Reshaping a minibinder for an archaeal DUF192 protein

The target is a DUF192 domain-containing protein from a Candidatus Diapherotrites archaeon. Its binding site combines a largely hydrophobic helix face with the surrounding loops, and the binder is a helical miniprotein of 63 residues.

Target sequence: MPRLIQRIGEQFHLRQVKHARTFGQRFMGLMGVSPGSYDYALVFHLHTPGKINASIHMLFMRFPIDVLFLDARQQVVDAVESLPPWTLNYTPKKDAAYIVELPAGTIAKHHITLHTPIRWT

Starting binder: QSLEEFLKGLSKGQLKVVASEAYRRAAASDDDDSEEGREFVSAIAEYAKNNDDDSSSFFFLFQ

A model of the two together, with the target as the first chain:
């Protein structure tokens, strides 16, 4: 089983990563994805950091997810465990430049906390 | 999953929900996202135009 995320020192490294960079990719997110196909982190790249700009929807989602909101330094500024399908809107508590969507339970399993750096590549 | 593959699996009501939400988010976009948002909404609208014809109308005894 490939590792999704690995703690290295004071930070976490995402090991299975897909990206949402365009408006359409970010809107689509994980809509319609089957639970059996979801074994990766989806990293959203926001053109403009913000709270409203980082708001997410769970329309047409088939499973709950964990969500990390990261600032421009890729540090966790807000986190949501097991965000349910059909949540109409969630707005992070702080400005975010990145959003990382993860399989539900990942935050608890790895004890991911505020201000933790999240890396990928 | 491509946009067309996702839209293909939606009912007319679901397509309206997706189109409405995409429009709302594109309209709320105030930066470099505005053109991409308009293009995305246009792609949904074009799909709906090409696939929302009268042939999808069905008469059932209990409808």
């Amino acid at each position: 089983m490939p590792r999704l995320i690995q703690r290295i020192g004071e930070q976490f490294h995402l090991r299975q990563v897909k990206h949402a960079r365009t408006f359409g990719q970010r809107f689509m997110g994980l809509m319609g994805v089957s639970p059996g196909s979801y074994d990766y982190a989806l990293v959203f790249h926001l053109h403009t950091p913000g709270k409203i700009n980082a708001s997410i929807h769970m329309l047409f989602m088939r499973f709950p997810i964990d969500v990390l909101f990261l600032d421009a330094r890729q540090q966790v500024v807000d986190a949501v465990e097991s965000l349910p399908p059909w949540t109409l809107n969630y707005t992070p508590k702080k400005d975010a430049a990145y959003i990382v969507e993860l399989p539900a339970g990942t935050i608890a399993k790895h004890h991911i906390t505020l201000h933790t750096p999240i890396r990928w590549t | 999953q491509s946009l067309e593959e996702f839209l293909k699996g939606l009912s007319k009501g679901q397509l309206k929900v997706v189109a409405s939400e995409a429009y709302r988010r594109a309209a709320a976009s105030d930066d470099d996202d505005s053109e991409e948002g308009r293009e995305f909404v246009s792609a949904i609208a074009e799909y709906a135009k090409n696939n929302d014809d009268d042939s999808s109308s069905f008469f059932f005894l209990f409808q």

The target's helix presents F23, G24, R26, F27 and M28, while its loops supply M31, L59 and F60 along with polar residues such as H47, T48 and N89. All structures and changes in binding here come from computation, not experiment. Each design makes substitutions in the reference, the best binder so far, and is compared with it.

Problem: What do E21→H and D33→I do to the starting binder?

Solution: The pair is predicted to be very harmful. In the binder's second helix, E21 rests against target F27 and L59. In its third, D33 forms a salt bridge with target R26 and a hydrogen bond with H47, neither of which isoleucine can supply. The variant cannot be placed reliably, and either substitution could be responsible.

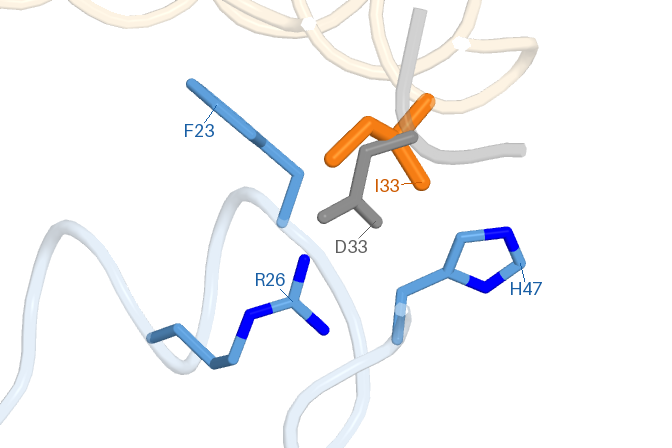
D33→I near target F23, R26 and H47, with the old side chain gray, the new one orange and target residues blue. In every panel, a dashed line is a polar contact in that particular model; a bond that most other predictions lack is treated as absent in the text.

Problem: How does F6→R fare in the binder's first helix?

Solution: It is predicted to be strongly harmful. The phenylalanine lies against target M28, M31, G32 and F60, whereas the arginine version has no dependable bound structure. This nonpolar patch probably offers little compensation for burying a charge.

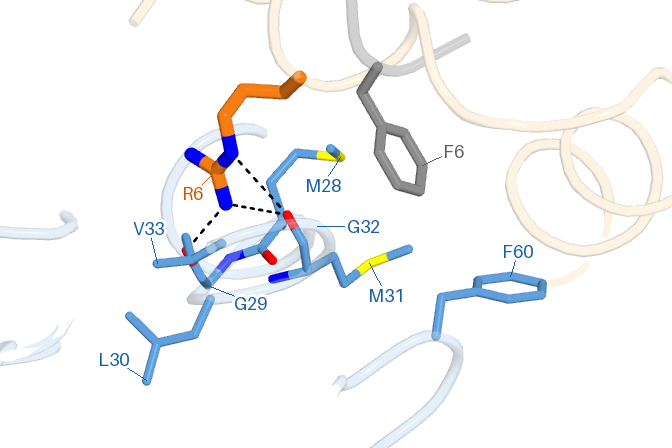
F6→R beside target M28, M31, G32 and F60.

Problem: What about D32→E and A43→S, both in the third helix?

Solution: Together they are predicted to be helpful, and the reference now carries both. Binder D32 only grazes target H47, while glutamate, one carbon longer, settles against it. Position 43 has no lasting target contact before or after. The extra reach is a plausible explanation, though neither substitution is tested alone.

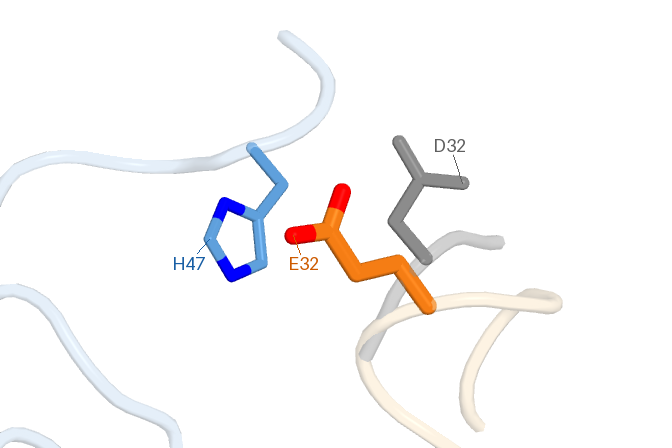
D32→E beside target H47.

Problem: What happens when F6→R is combined with E36→A?

Solution: The combination is predicted to be very harmful, and its placement is uncertain. Besides losing the ring at position 6, the binder gives up a third-helix glutamate that touches target T22 and hydrogen-bonds to H47 and the F23 backbone. Since F6→R is damaging alone, this says little about alanine.

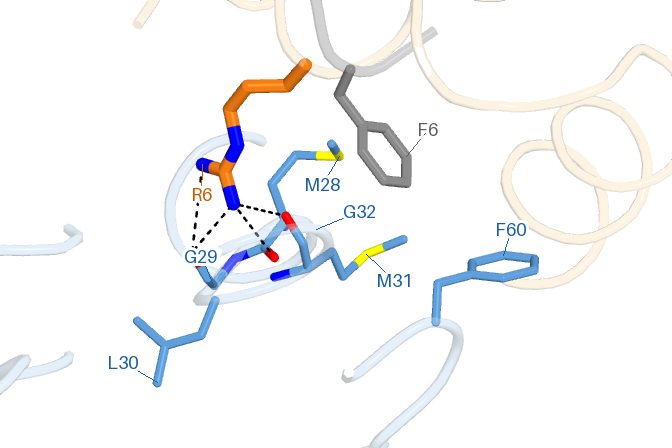
F6→R among target M28, M31, G32 and F60.

Problem: How does the binder respond to R25→T with D33→Q?

Solution: These substitutions are predicted to be highly harmful. From the second helix, R25 lies along target F23, F27 and H57 and hydrogen-bonds to N89 and the S55 backbone. Threonine seems too short for that job, and glutamine lacks the charge that pairs D33 with target R26. No trustworthy arrangement emerges to show the new contacts.

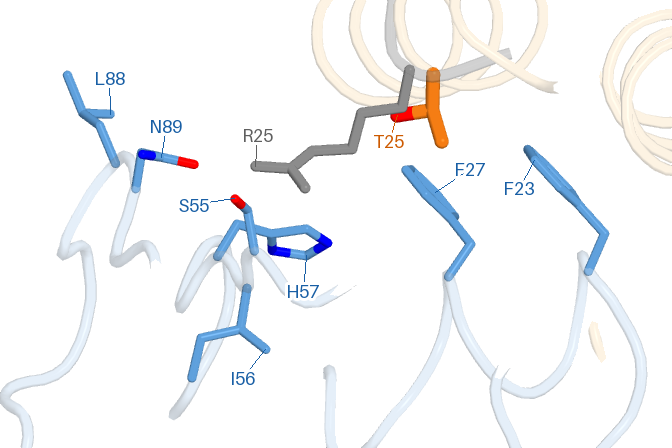
R25→T with target F23, F27, S55, H57 and N89.

Problem: What is the effect of Q14→E and R25→Y in the second helix?

Solution: This design is predicted to be very harmful. Binder position 14 touches target F60 either way. Tyrosine keeps arginine's contacts with target F23 and F27 but loses H57 and the hydrogen bonds to S55 and N89. That suggests covering the rings is only part of arginine's role, although the new charge at 14 could also matter.

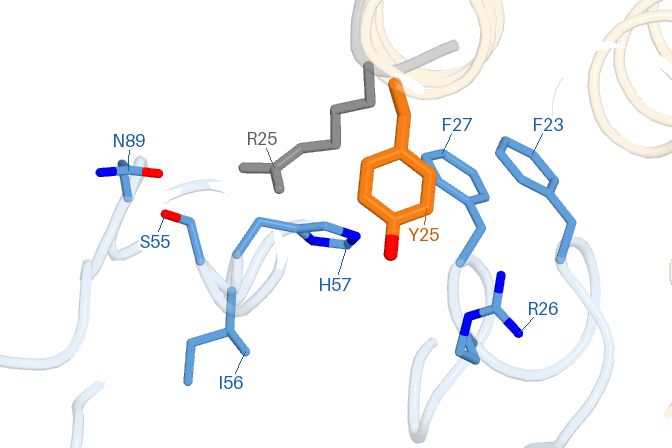
R25→Y near target F23, F27, S55, H57 and N89.

Problem: And if R25→Y comes with D30→E instead?

Solution: Again the change is predicted to be very harmful. Tyrosine makes the same reduced contacts, and in the loop before the third helix, glutamate loses D30's hydrogen bond to target T48. Binder E36 also leaves target T22. As the shared substitution, R25→Y is the likelier cause.

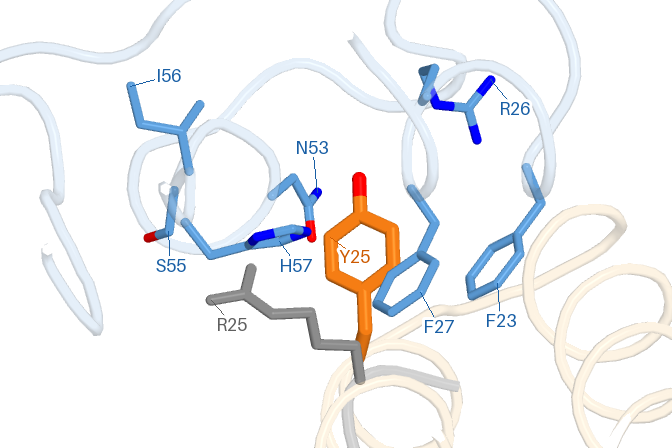
R25→Y with target F23, F27, N53, S55 and H57.

Problem: What follows from A26→P and F40→I?

Solution: They are predicted to be severely harmful, leaving the bound geometry unresolved. In the reference, A26 touches target F23, and third-helix F40 spreads across target F23, G24, F27 and M28. Proline may distort the second helix, and isoleucine may cover less surface than a flat ring.

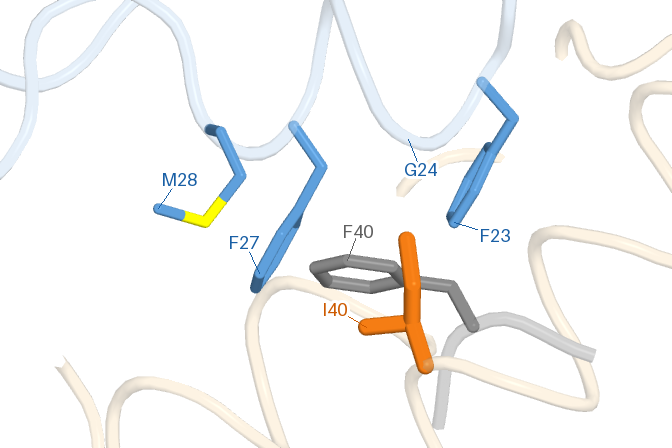
F40→I facing target F23, G24, F27 and M28.

Problem: How do the neighboring substitutions E32→D and D33→S perform?

Solution: They are predicted to be harmful. The restored D32 touches and hydrogen-bonds to target H47, but S33 only brushes R26 and H47, and binder V17 loses target F60. The missing salt bridge is a reasonable suspect, though this design also undoes part of an earlier gain.

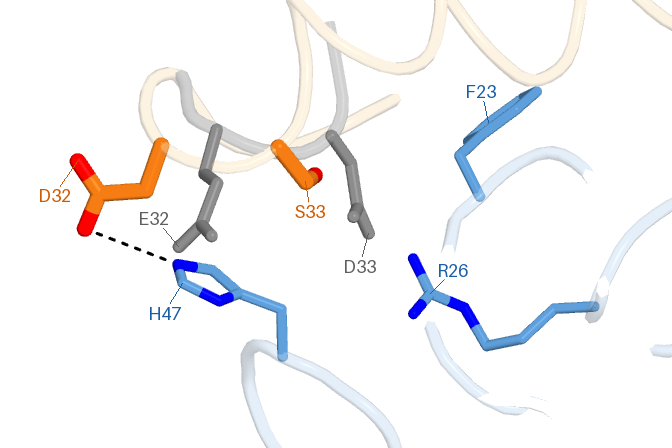
D33→S and E32→D near target F23, R26 and H47.

Problem: What does E21→V do on its own?

Solution: It is predicted to be very harmful. Valine touches target F27 and L59 just as glutamate does, while binder E36 trades side-chain contact with target T22 for F23. These contacts do not explain so large an effect. Glutamate's length, charge or greater comfort in a helix might matter.

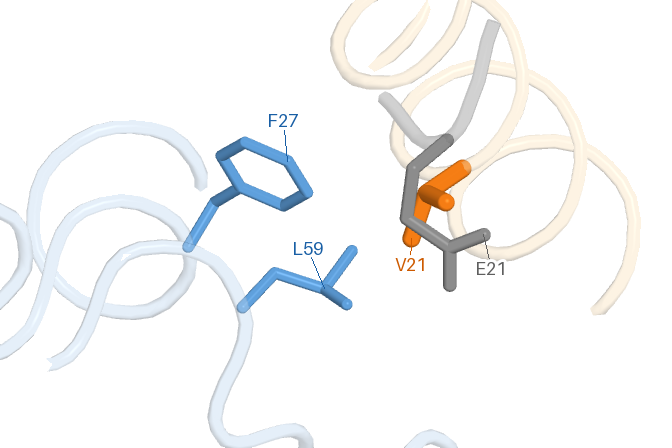
E21→V beside target F27 and L59.

Problem: What about V18→F, one turn earlier in the second helix?

Solution: This substitution is predicted to be helpful and joins the reference. Valine reaches target F27 and F60. Phenylalanine keeps both and extends to M28 and M31, and elsewhere binder D33 gains contact with target F23. The larger ring probably fills the hydrophobic patch better, since flexible methionines fit well around aromatic groups.

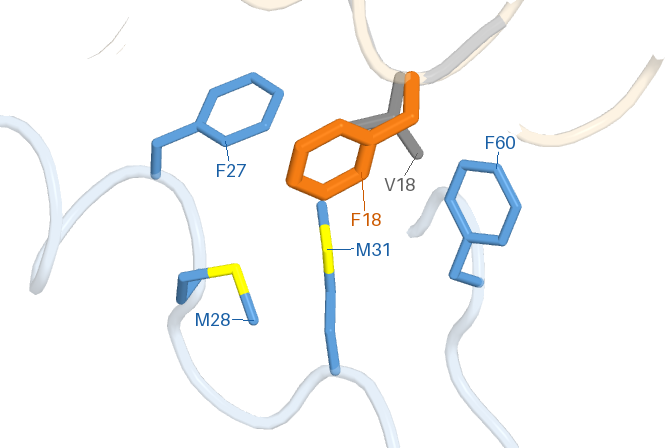
V18→F among target F27, M28, M31 and F60.

Problem: How do S29→A and D30→E play out in the binder's loop?

Solution: The pair is predicted to be helpful, so both are carried forward. Alanine sits against target F23, which serine only skims. Meanwhile, position 30 loses its hydrogen bond to target T48, and target H47 exchanges contact with binder D33 for closer contact with E36. A small nonpolar group beside the ring may outweigh the losses, but the substitutions' shares cannot be separated.

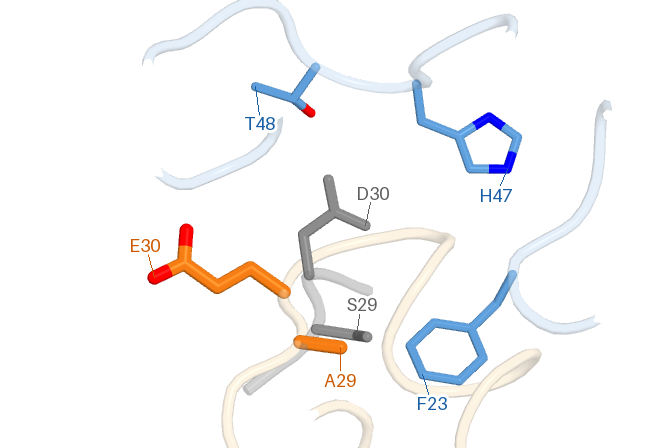
S29→A and D30→E with target F23, H47 and T48.

Problem: What comes of E21→D together with A29→R?

Solution: The result is predicted to be very harmful. Aspartate still meets target F27 and L59, and arginine keeps target F23 while adding a hydrogen bond to N53, so the contacts offer no clear reason. A shorter side chain at 21 or a bulky, charged one at 29 could be the cost.

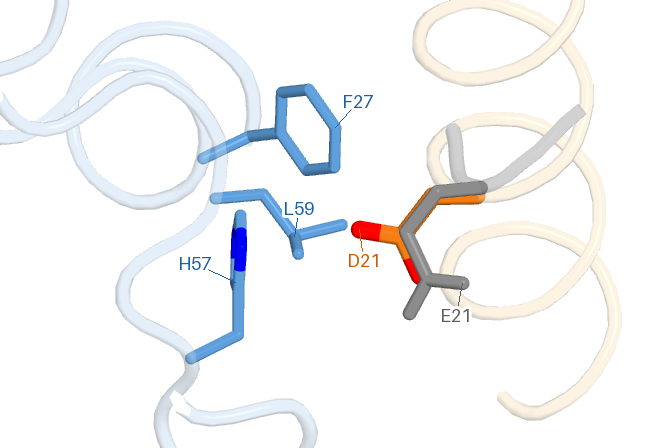
E21→D near target F27, H57 and L59.

Problem: Where do F6→L and D31→A take the design?

Solution: They are predicted to be strongly harmful. Leucine retains target M28 and M31 but misses G32 and F60, while alanine removes the loop's hydrogen bond to target T48. Binder F18, A29 and E36 lose contacts too. Hydrophobicity alone may be insufficient at position 6, though the loop change could contribute.

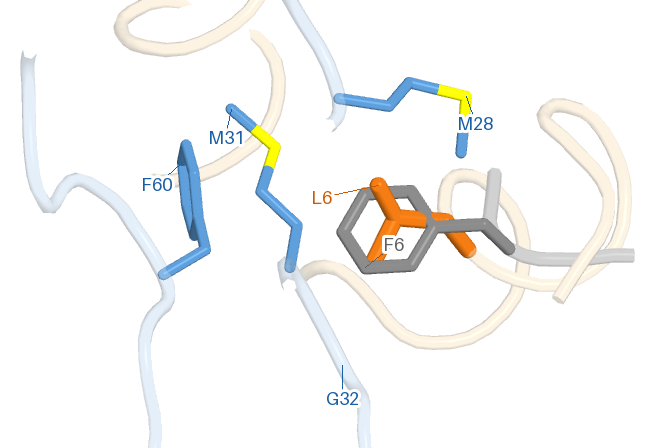
F6→L beside target M28, M31, G32 and F60.

Problem: What happens with F18→A and G37→D?

Solution: This pairing is predicted to be very harmful and yields no convincing complex. Alanine removes the ring spanning target F27, M28, M31 and F60. Aspartate adds bulk and charge where a third-helix glycine passes close to target F23. Either could disrupt this nonpolar interface.

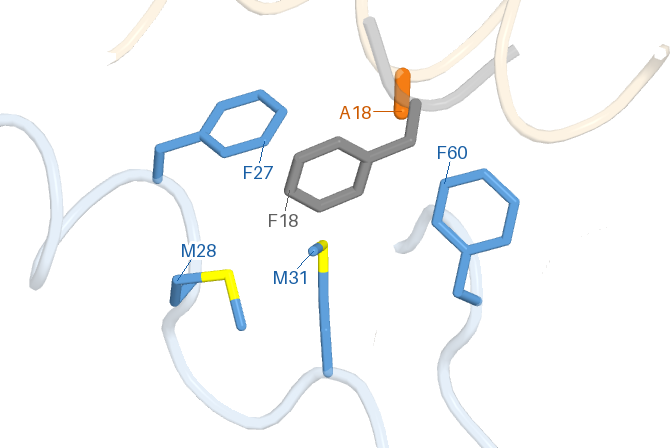
F18→A with target F27, M28, M31 and F60.

Problem: How does the reference take A22→E and A29→V?

Solution: The substitutions are predicted to be highly harmful, and the binder's position becomes uncertain. Second-helix A22 sits against target F27, and A29 against target F23. There may be little room beside these rings, particularly for a charged glutamate.

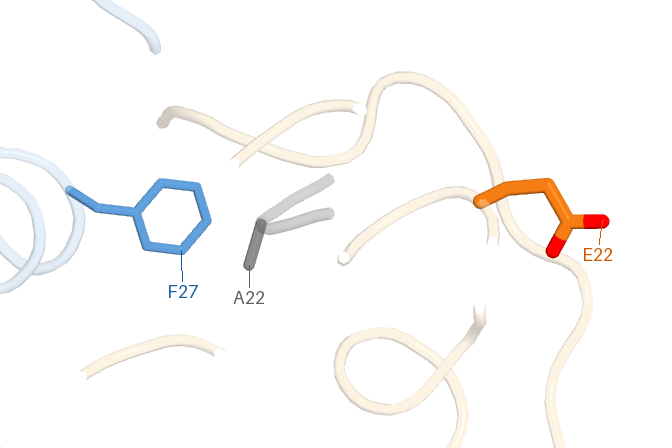
A22→E beside target F27, with the variant laid onto the earlier design's pose.

Problem: What does G37→T do by itself?

Solution: It is predicted to be harmful. Threonine makes fuller contact with target F23 than glycine does, and binder D31 and E32 gain hydrogen bonds. However, binder A29 and D33 lose F23, and D33 loses its salt bridge to target R26. The added bulk appears to rearrange its neighbors at a net cost.

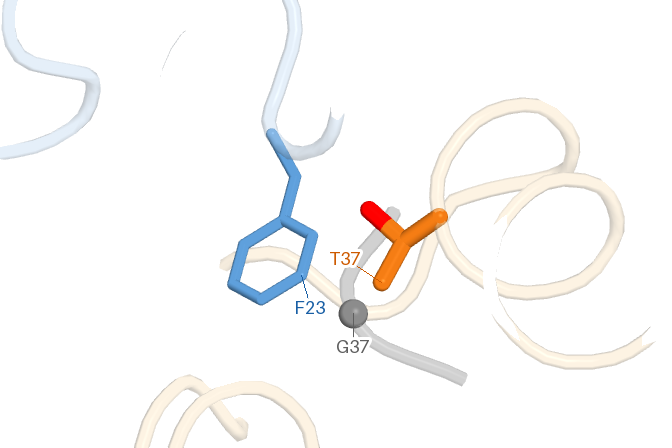
G37→T next to target F23.

Problem: What is the outcome of R25→G with E36→M?

Solution: Together they are predicted to be very harmful. Glycine reduces arginine's network to a glancing contact with target F23. Methionine keeps target T22 but loses glutamate's hydrogen bonds to H47 and the F23 backbone, and binder A26 and D33 also slip away from F23. Lost polar anchors and a more flexible second helix could both contribute.

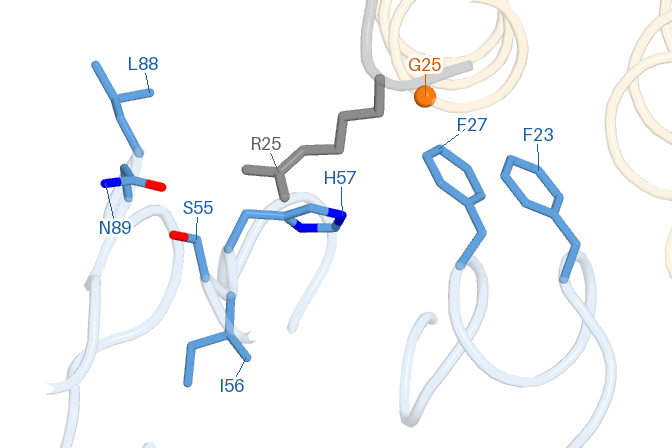
R25→G with target F23, F27, S55, H57 and N89.

The best design overall carries V18→F, S29→A, D30→E, D32→E and A43→S, and it is predicted to bind far better than the start.

Final binder: QSLEEFLKGLSKGQLKVFASEAYRRAAAAEDEDSEEGREFVSSIAEYAKNNDDDSSSFFFLFQ

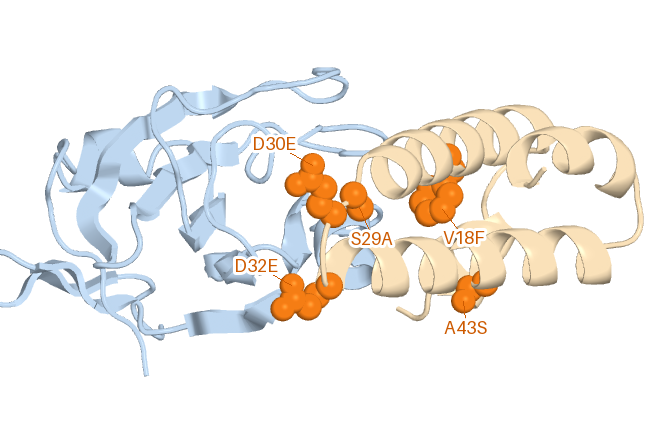
The whole final complex, with the target pale blue, the binder pale orange and side chains that differ from the start as orange spheres.

For this target, the predictions favor broad aromatic cover of the hydrophobic surface. Binder F6 and F18 share target M28, M31 and F60, while F40 lies across the helix bearing F23 and F27. Binder L10, Q14 and V17 complete the contact with F60. Single substitutions support phenylalanine over arginine at 6 and over valine at 18, whereas the evidence for F40 comes from a pair. Close to target F23 and F27, the favored binder residues are small: alanine at 22, 26 and 29, and glycine at 37.

Around that core, the predictions favor particular polar side chains. Binder R25 reaches target N89 and the S55 backbone, D33 pairs with target R26, D31 bonds to target T48, and E32 and E36 meet target H47. Glutamate is also preferred at binder position 21, for reasons the contacts leave open. The changes to avoid, often inferred from paired substitutions, are putting charge into the hydrophobic patch, shrinking the rings, crowding the small positions, placing proline in the second helix and removing the polar anchors. An added contact is worth judging alongside whatever it displaces.